# Mutating an antibody Fv against the CBM21 domain of glucoamylase

The surface covered by this antibody was a stretch of β-sheet with exposed tyrosines and charged side chains, bordered by an asparagine-rich loop carrying a tryptophan. It belongs to CBM21, the starch-binding domain of *Rhizopus oryzae* glucoamylase 1. All structures and binding effects here were computed rather than measured, and may be mistaken.

Target sequence: ASIPSSASVQLDSYNYDGSTFSGKIYVKNIAYSKKVTVIYADGSDNWNNNGNTIAASYSAPISGSNYEYWTFSASINGIKEFYIKYEVSGKTYYDNNNSANYQVS

Starting Fv: VH: QVQLVQSGAEVKKPGASVKVSCKASGYTFTKLDIHWVRQAPGQGLEWVGWIKPSDGKTFYAQKFRGRVTMTRDTSISTAYMELSRLRSDDTAVYYCARNGLMKLLNWFDYWGRGTLVTVSS VL: QAVLTQPPSVSGAPGQRVTISCTGSSSNSDGHFDIHWYQQLPGTAPKLLIYGDNIRSSGVPDRFSGSKSGTSASLAITGLQAEDEADYYCQSLDKSLKARVFGGGTQLTVL

Co-folded model of the target and the binder:
Amino acid sequence: ASIPSSASVQLDSYNYDGSTFSGKIYVKNIAYSKKVTVIYADGSDNWNNNGNTIAASYSAPISGSNYEYWTFSASINGIKEFYIKYEVSGKTYYDNNNSANYQVS
Amino acid sequence: QVQLVQSGAEVKKPGASVKVSCKASGYTFTKLDIHWVRQAPGQGLEWVGWIKPSDGKTFYAQKFRGRVTMTRDTSISTAYMELSRLRSDDTAVYYCARNGLMKLLNWFDYWGRGTLVTVSS
Amino acid sequence: QAVLTQPPSVSGAPGQRVTISCTGSSSNSDGHFDIHWYQQLPGTAPKLLIYGDNIRSSGVPDRFSGSKSGTSASLAITGLQAEDEADYYCQSLDKSLKARVFGGGTQLTVL
Repeated sequence: ASIPSSASVQLDSYNYDGSTFSGKIYVKNIAYSKKVTVIYADGSDNWNNNGNTIAASYSAPISGSNYEYWTFSASINGIKEFYIKYEVSGKTYYDNNNSANYQVS
Repeated sequence: QVQLVQSGAEVKKPGASVKVSCKASGYTFTKLDIHWVRQAPGQGLEWVGWIKPSDGKTFYAQKFRGRVTMTRDTSISTAYMELSRLRSDDTAVYYCARNGLMKLLNWFDYWGRGTLVTVSS
Repeated sequence: QAVLTQPPSVSGAPGQRVTISCTGSSSNSDGHFDIHWYQQLPGTAPKLLIYGDNIRSSGVPDRFSGSKSGTSASLAITGLQAEDEADYYCQSLDKSLKARVFGGGTQLTVL
């Protein structure tokens, strides 16, 4: 994906090779203290009771923009879909791919 | 447009069983989980469990495990909750509620009107 | 079991601002729970007000707002109106019990 025009958080890209799930996230630099979390389903039938999370980490600023790259990487068996949660300044923002979530193929 | 229509009030004696129904409309029944939540008179909300309509998988709060059974009939878009070996402290309004569209957030976006179950000797 | 603690009651005059707190235990702070808020008018089913900490449900006026910091969440109601008199519940997931947990509820009295 390209740098968002207005979204506070948005997936750039991800990779899954069957064991390692990793990716890059556009995060709007609203304040220096940020929490970015990937929330995922791992093939469990228990979406509502499965606390599968991956903490993303700050990686780099993106020159000429109000955005930063944040990255994540984790060993996961059988990830099926995910969305992103961004908490900053008492507000929570989501990238849930327009309510469809990101489907992992 | 989304509706969850529940069965009518029930009066039961201790030791009996009750089965409450929840008919869904206005969305694809198999896409979202149905939760059951109860509220004793003058008390707060208490979660009972969920059923996944697509395959019938269930998960029950520990307090109810062994006494509650949740089922569904996808041909009529209806979920059921059965509670056995009823006691007087099972007197409550039993609600069905739909899991919200952002499935991983664990909220309840639409609720039935509730079914009063009264257990009296 | 995780506990979501709410004050048992709050009150305010018409037109004023009130807040209702919802404080979780350390088991609620592991990074993947969200706080949701429900309004229950007397004799009715609960109705979703706020989900995902701060997102208003469809049809909910903007005088209702939510926020969260760590394990502490708040529902704010501005421009208080008589019809806001109700019970309010927060709700989240308890990861260790794999259960949905409601706060004990807060009775809001207007005037």

The prefixes H: and L: mark the antibody's heavy and light chains, and unprefixed residues are the target's. Numbering is sequential along each chain.

In the starting model, CDR-H3 laid hydrophobic side chains over Tyr83 and Tyr94, while the light chain formed salt bridges with Lys85 and Glu87. Both chains reached the loop around Asn48.

## Step 1: H:K57Y

H:K57Y left the predicted hold on the target about as it was. The CDR-H2 lysine had no stable partner, whereas tyrosine lay against Asp45 and hydrogen-bonded to it. Other contacts formed at Asn49, but L:Asp34 lost its hydrogen bond to Tyr94, so gains and losses may have cancelled. The starting design remained the current lead.

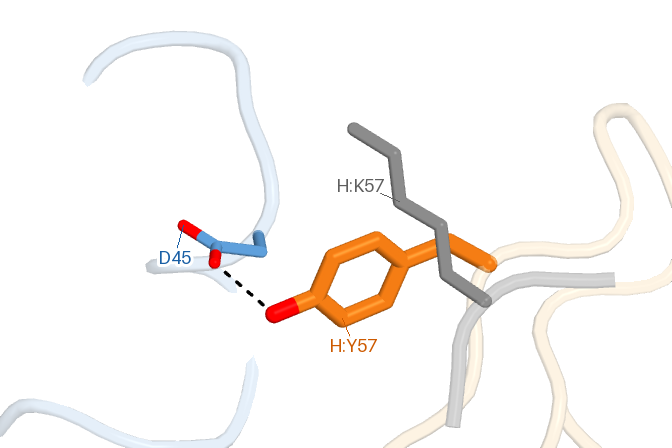
H:K57Y beside Asp45, with the old side chain gray, the new one orange and the target's residue blue. Throughout, dashed lines are the polar contacts of just the one model drawn; the text goes by what most predictions agree on, which may be fewer bonds.

## Step 2: H:M102W

Predicted affinity for H:M102W was greatly improved. The CDR-H3 methionine had rested on Tyr83, Tyr94 and Asn96. Tryptophan kept those contacts and added a hydrogen bond to Asn101. Sugar-binding surfaces commonly accommodate flat rings, and the indole probably suited this one by combining a broad, rigid face with an NH donor. This design became the current lead.

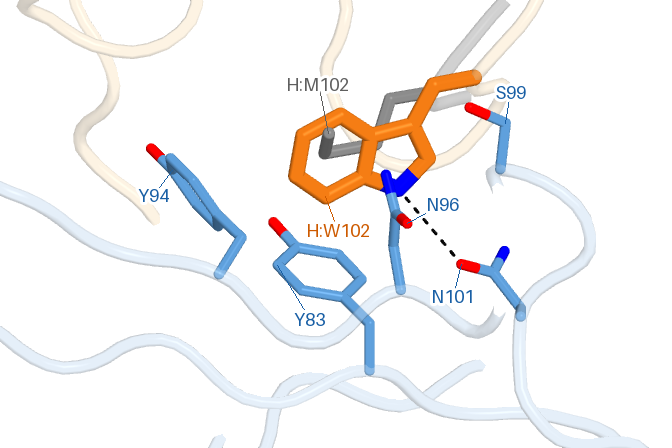
H:M102W among Tyr83, Tyr94, Asn96 and Asn101.

## Step 3: H:K52R/H:W102M/L:R100K

With H:K52R/H:W102M/L:R100K, the modelled interaction was severely undermined. The restored methionine reached Tyr94 and Asn96 but missed Tyr83 and Asn101. H:Arg52 in CDR-H2 settled against Asn46, while L:Lys100 in CDR-L3 lost the arginine's hydrogen bond to Asn48. Given step 2, removing the tryptophan was the likeliest cause, though the other mutations may have contributed. The set was dropped.

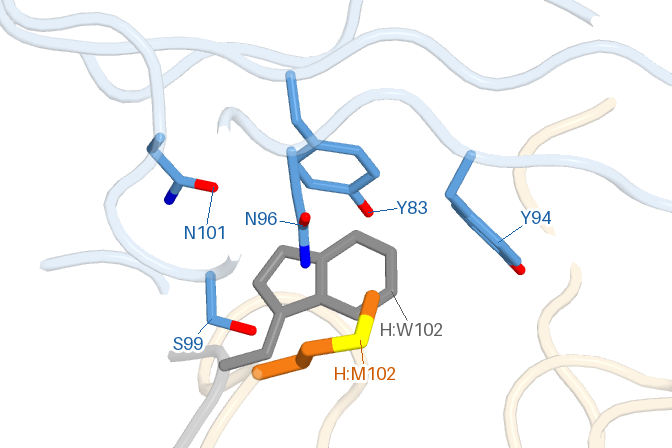
H:W102M with Tyr83, Tyr94, Asn96 and Asn101.

## Step 4: L:D34E

L:D34E left the computed grip much like that of the current lead, and was not kept. The longer CDR-L1 acid preserved the salt bridge to Lys85 and the hydrogen bond to Tyr83, but lost the one to Tyr94. L:Phe33 also gave up its backbone bond to Lys85. Charge seemed to matter more here than exact reach.

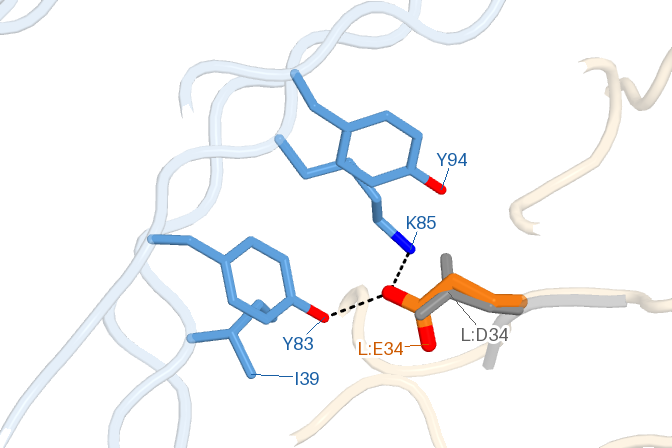
L:D34E near Tyr83, Lys85 and Tyr94.

## Step 5: H:L104S/L:S29Y/L:L93S

Expected affinity for H:L104S/L:S29Y/L:L93S was essentially unaltered. In CDR-H3, leucine had touched Ala41 and Tyr83, whereas serine met Trp47 and Tyr83 and hydrogen-bonded to Asn101. L:Tyr29 found no lasting partner, and L:Ser93 surrendered the leucine's packing against Asn48 and Asn50. New polar contacts may have offset the lost bulk. The current lead stood.

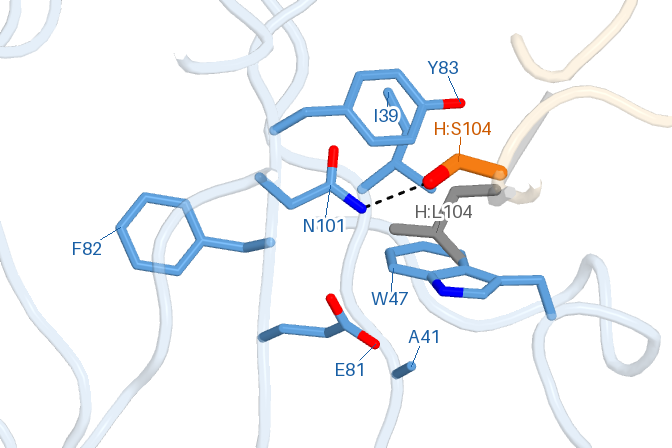
H:L104S with Ala41, Trp47, Tyr83 and Asn101.

## Step 6: H:W50T

After H:W50T, the predicted interaction was largely undisturbed. The CDR-H2 tryptophan had packed against Asn48 and hydrogen-bonded to it, while threonine merely grazed Asn46. Neighbouring binder residues picked up contacts with Ser44, Asn46 and Trp47, which perhaps made up for the missing ring. The mutation was not carried forward.

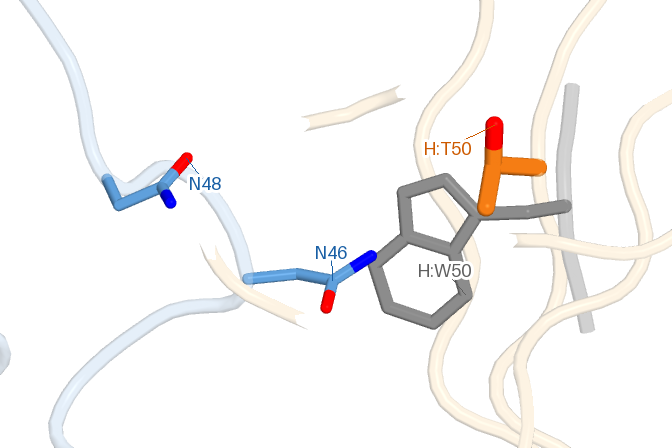
H:W50T beside Asn46 and Asn48.

## Step 7: H:K52N/H:L104W/L:D34W

H:K52N/H:L104W/L:D34W left the predicted hold far looser, and was discarded. The complex could not be modelled reliably, so there were no new contacts to interpret. Replacing L:Asp34 removed a charge partner of Lys85, and H:Trp104 might have crowded the leucine's place by Ala41 and Tyr83, but both explanations were conjecture.

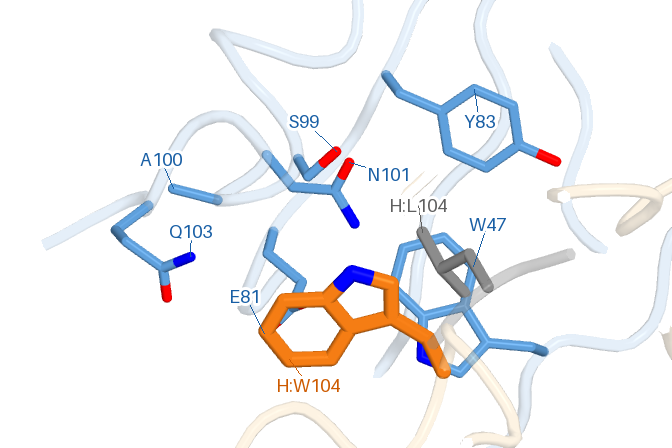
H:L104W with Trp47, Glu81, Tyr83 and Asn101.

## Step 8: H:D33A

Computed affinity for H:D33A was improved. In the current lead, this CDR-H1 aspartate had no persistent contact, whereas alanine tucked against Trp47. H:Lys57 also gained a hydrogen bond to the Ser44 backbone. An unpaired carboxylate is costly to shield from water, so a small neutral group was plausibly easier to accommodate. This became the current lead.

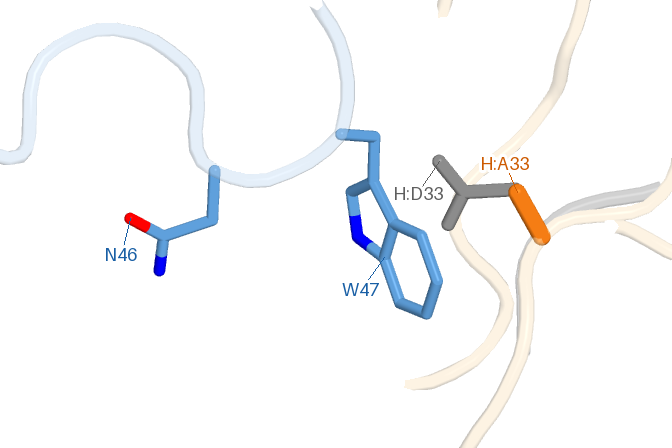
H:D33A next to Asn46 and Trp47.

## Step 9: H:W102H

H:W102H badly undermined the modelled interaction. Histidine still lay against Tyr83 and Asn96 and hydrogen-bonded to the latter, but it reached neither Tyr94 nor Asn101. Aromatic character alone was apparently insufficient, with the smaller, more polar ring failing to span the patch. Tryptophan stayed.

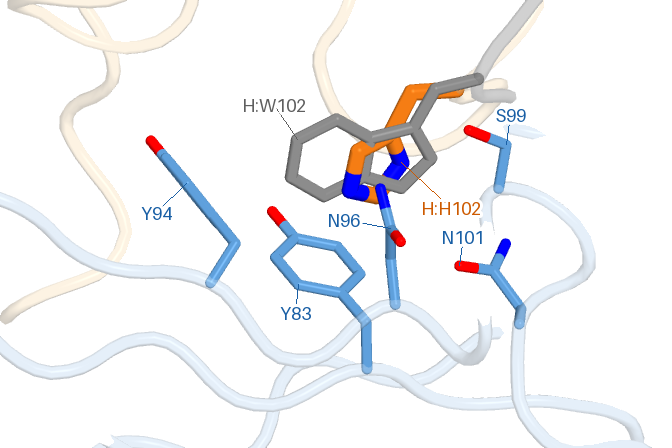
H:W102H among Tyr83, Tyr94, Asn96 and Asn101.

## Step 10: H:K57Y/L:I35V/L:R100K

H:K57Y/L:I35V/L:R100K made the predicted hold slightly tighter than the current lead's. H:Tyr57 exchanged the lysine's bond to the Ser44 backbone for packing against Asn46. L:Lys100 kept the hydrogen bond to Asn48 but lost that to the Trp47 backbone, which H:Asn106 took up. L:Val35, like the isoleucine before it, had no regular contact with the target. The small gain could not be assigned to any one mutation, and all three entered the current lead.

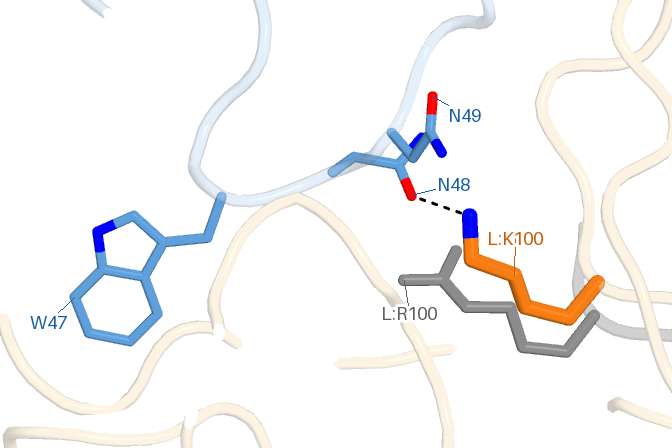
L:R100K alongside Trp47, Asn48 and Asn49.

## Step 11: H:K31E

Predicted affinity for H:K31E was slightly improved. Lysine and glutamate alike only brushed Trp47 from CDR-H1, so local contacts did not explain the benefit of reversing the charge. Farther away, L:Asp34 packed against Lys85 and L:Lys100 gained a hydrogen bond to the Asn49 backbone. The mutation joined the current lead.

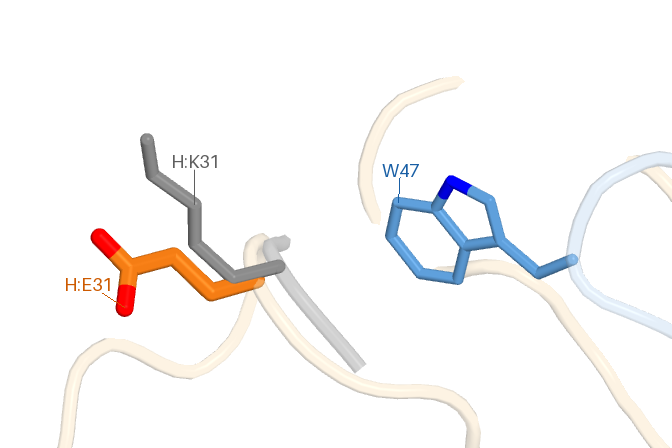
H:K31E near Trp47.

## Step 12: L:D30S/L:H32E/L:D34E

With L:D30S/L:H32E/L:D34E, the computed interaction was weakened. L:Ser30 lost the aspartate's backbone hydrogen bond to Thr53, and L:Glu32 traded the histidine's contact with Gly51 for bonds to Thr53 and Lys85. L:Glu34 touched Tyr83, Lys85 and Tyr94 but formed no salt bridge. Backbone bonds from L:Ser29 to Lys35 and L:Gly31 to Lys85 also disappeared. Since L:D34E alone had been tolerated earlier, a wider rearrangement of CDR-L1 was a plausible cause. None of the three was kept.

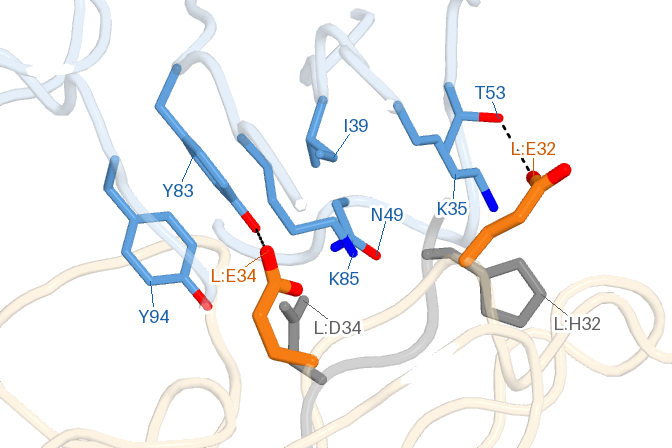
L:H32E/L:D34E with Thr53, Tyr83, Lys85 and Tyr94.

## Step 13: H:A33Y

H:A33Y left the expected hold looser. Alanine by then only skimmed Trp47, while tyrosine pressed against Asn46 and Trp47 and hydrogen-bonded to the Asn46 backbone. However, H:Lys52 lost its contacts with those same residues, and H:Trp50 came off Asn48. The large ring seemed to gain its contacts at its neighbours' expense, and alanine was retained.

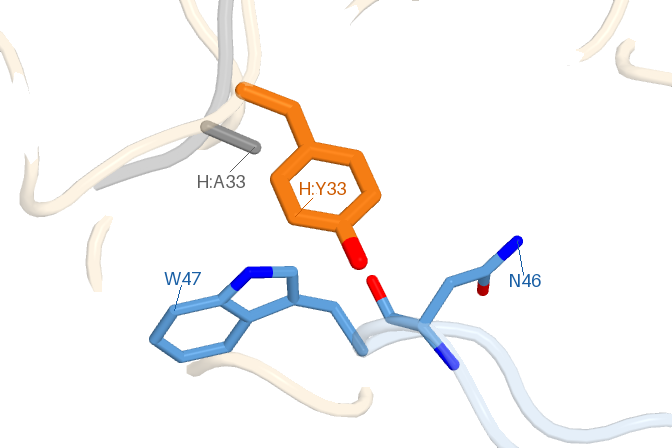
H:A33Y beside Asn46 and Trp47.

## Step 14: L:H32F

Modelled affinity for L:H32F was compromised. Histidine had rested on Gly51, but phenylalanine made no sustained contact. The CDR-L1 backbone lost its hydrogen bonds from L:Ser29 to Lys35, L:Asp30 to Thr53 and L:Gly31 to Lys85. This echoed step 12 and suggested that histidine helped seat the loop. The current lead was unchanged.

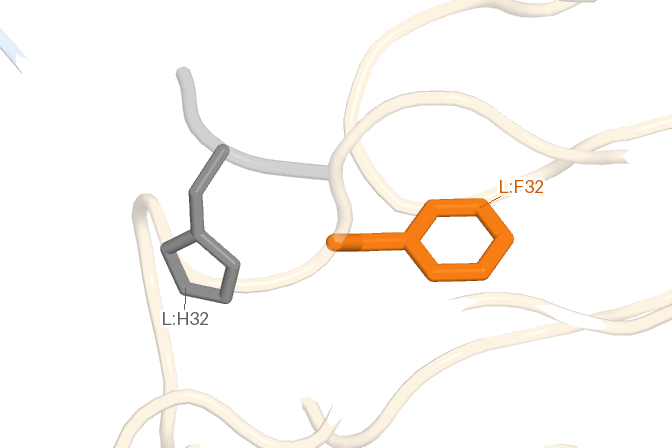
L:H32F, with the old binder overlaid on the new pose and no target residue near enough to draw.

## Step 15: H:W102G

Through H:W102G, the predicted interaction was sharply undermined. Glycine gave up the packing against Tyr83, Tyr94 and Asn96 and the bond to Asn101, leaving only a glancing contact with Ser99. H:Leu105 moved onto the tyrosines but apparently could not replace the indole. The mutation was rejected.

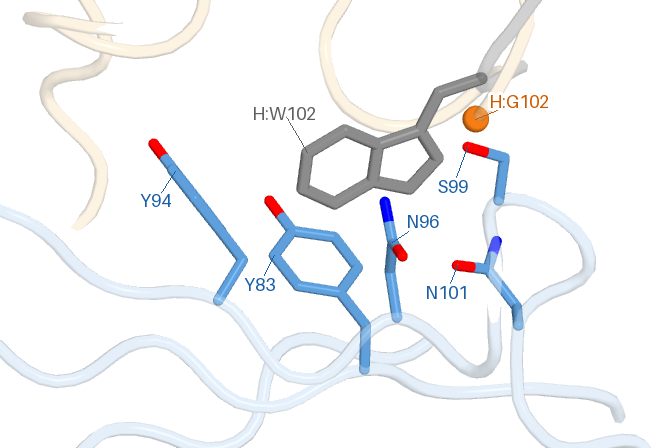
H:W102G with Tyr83, Tyr94, Asn96, Ser99 and Asn101.

## The final design

The best design was the lead from step 11, carrying H:K31E/H:D33A/H:K57Y/H:M102W/L:I35V/L:R100K. It was predicted to bind far better than the starting Fv, with a confidently modelled interface.

Final Fv: VH: QVQLVQSGAEVKKPGASVKVSCKASGYTFTELAIHWVRQAPGQGLEWVGWIKPSDGYTFYAQKFRGRVTMTRDTSISTAYMELSRLRSDDTAVYYCARNGLWKLLNWFDYWGRGTLVTVSS VL: QAVLTQPPSVSGAPGQRVTISCTGSSSNSDGHFDVHWYQQLPGTAPKLLIYGDNIRSSGVPDRFSGSKSGTSASLAITGLQAEDEADYYCQSLDKSLKAKVFGGGTQLTVL

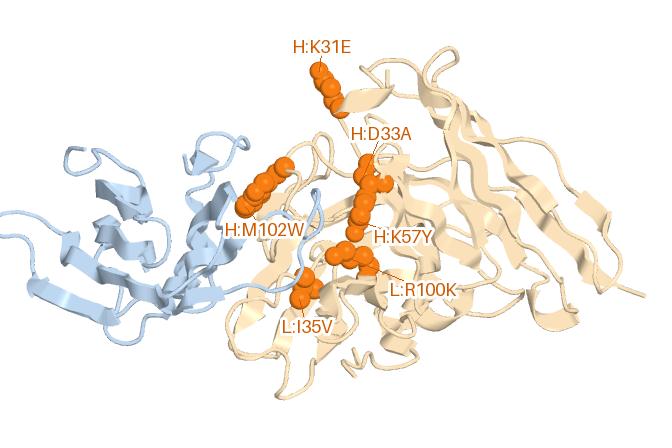
The whole final complex, with the target pale blue, the binder pale orange and side chains that differ from the start as orange spheres.

## What this target wanted from a binder

Above all, the predictions favored tryptophan at H:102, spanning Tyr83, Tyr94 and Asn96 and hydrogen-bonding to Asn101. Methionine, histidine and glycine all fared far worse. Beside Trp47, they preferred a small neutral residue at H:33, where alanine surpassed both aspartate and tyrosine.

In the light chain, they favored an acid at L:34 paired with Lys85, and histidine at L:32 in a loop whose backbone bonded to Lys35, Thr53 and Lys85. H:50 and H:57, facing the asparagine-rich loop, were more forgiving, and glutamate at H:31 offered a slight, unexplained advantage.

The models argued against shrinking H:102, adding bulk at H:33 or unseating CDR-L1. Less certainly, they disfavored placing tryptophans at both H:104 and L:34, which was tried only alongside H:K52N. New contacts alone were a poor guide to predicted affinity, because they often came with losses elsewhere.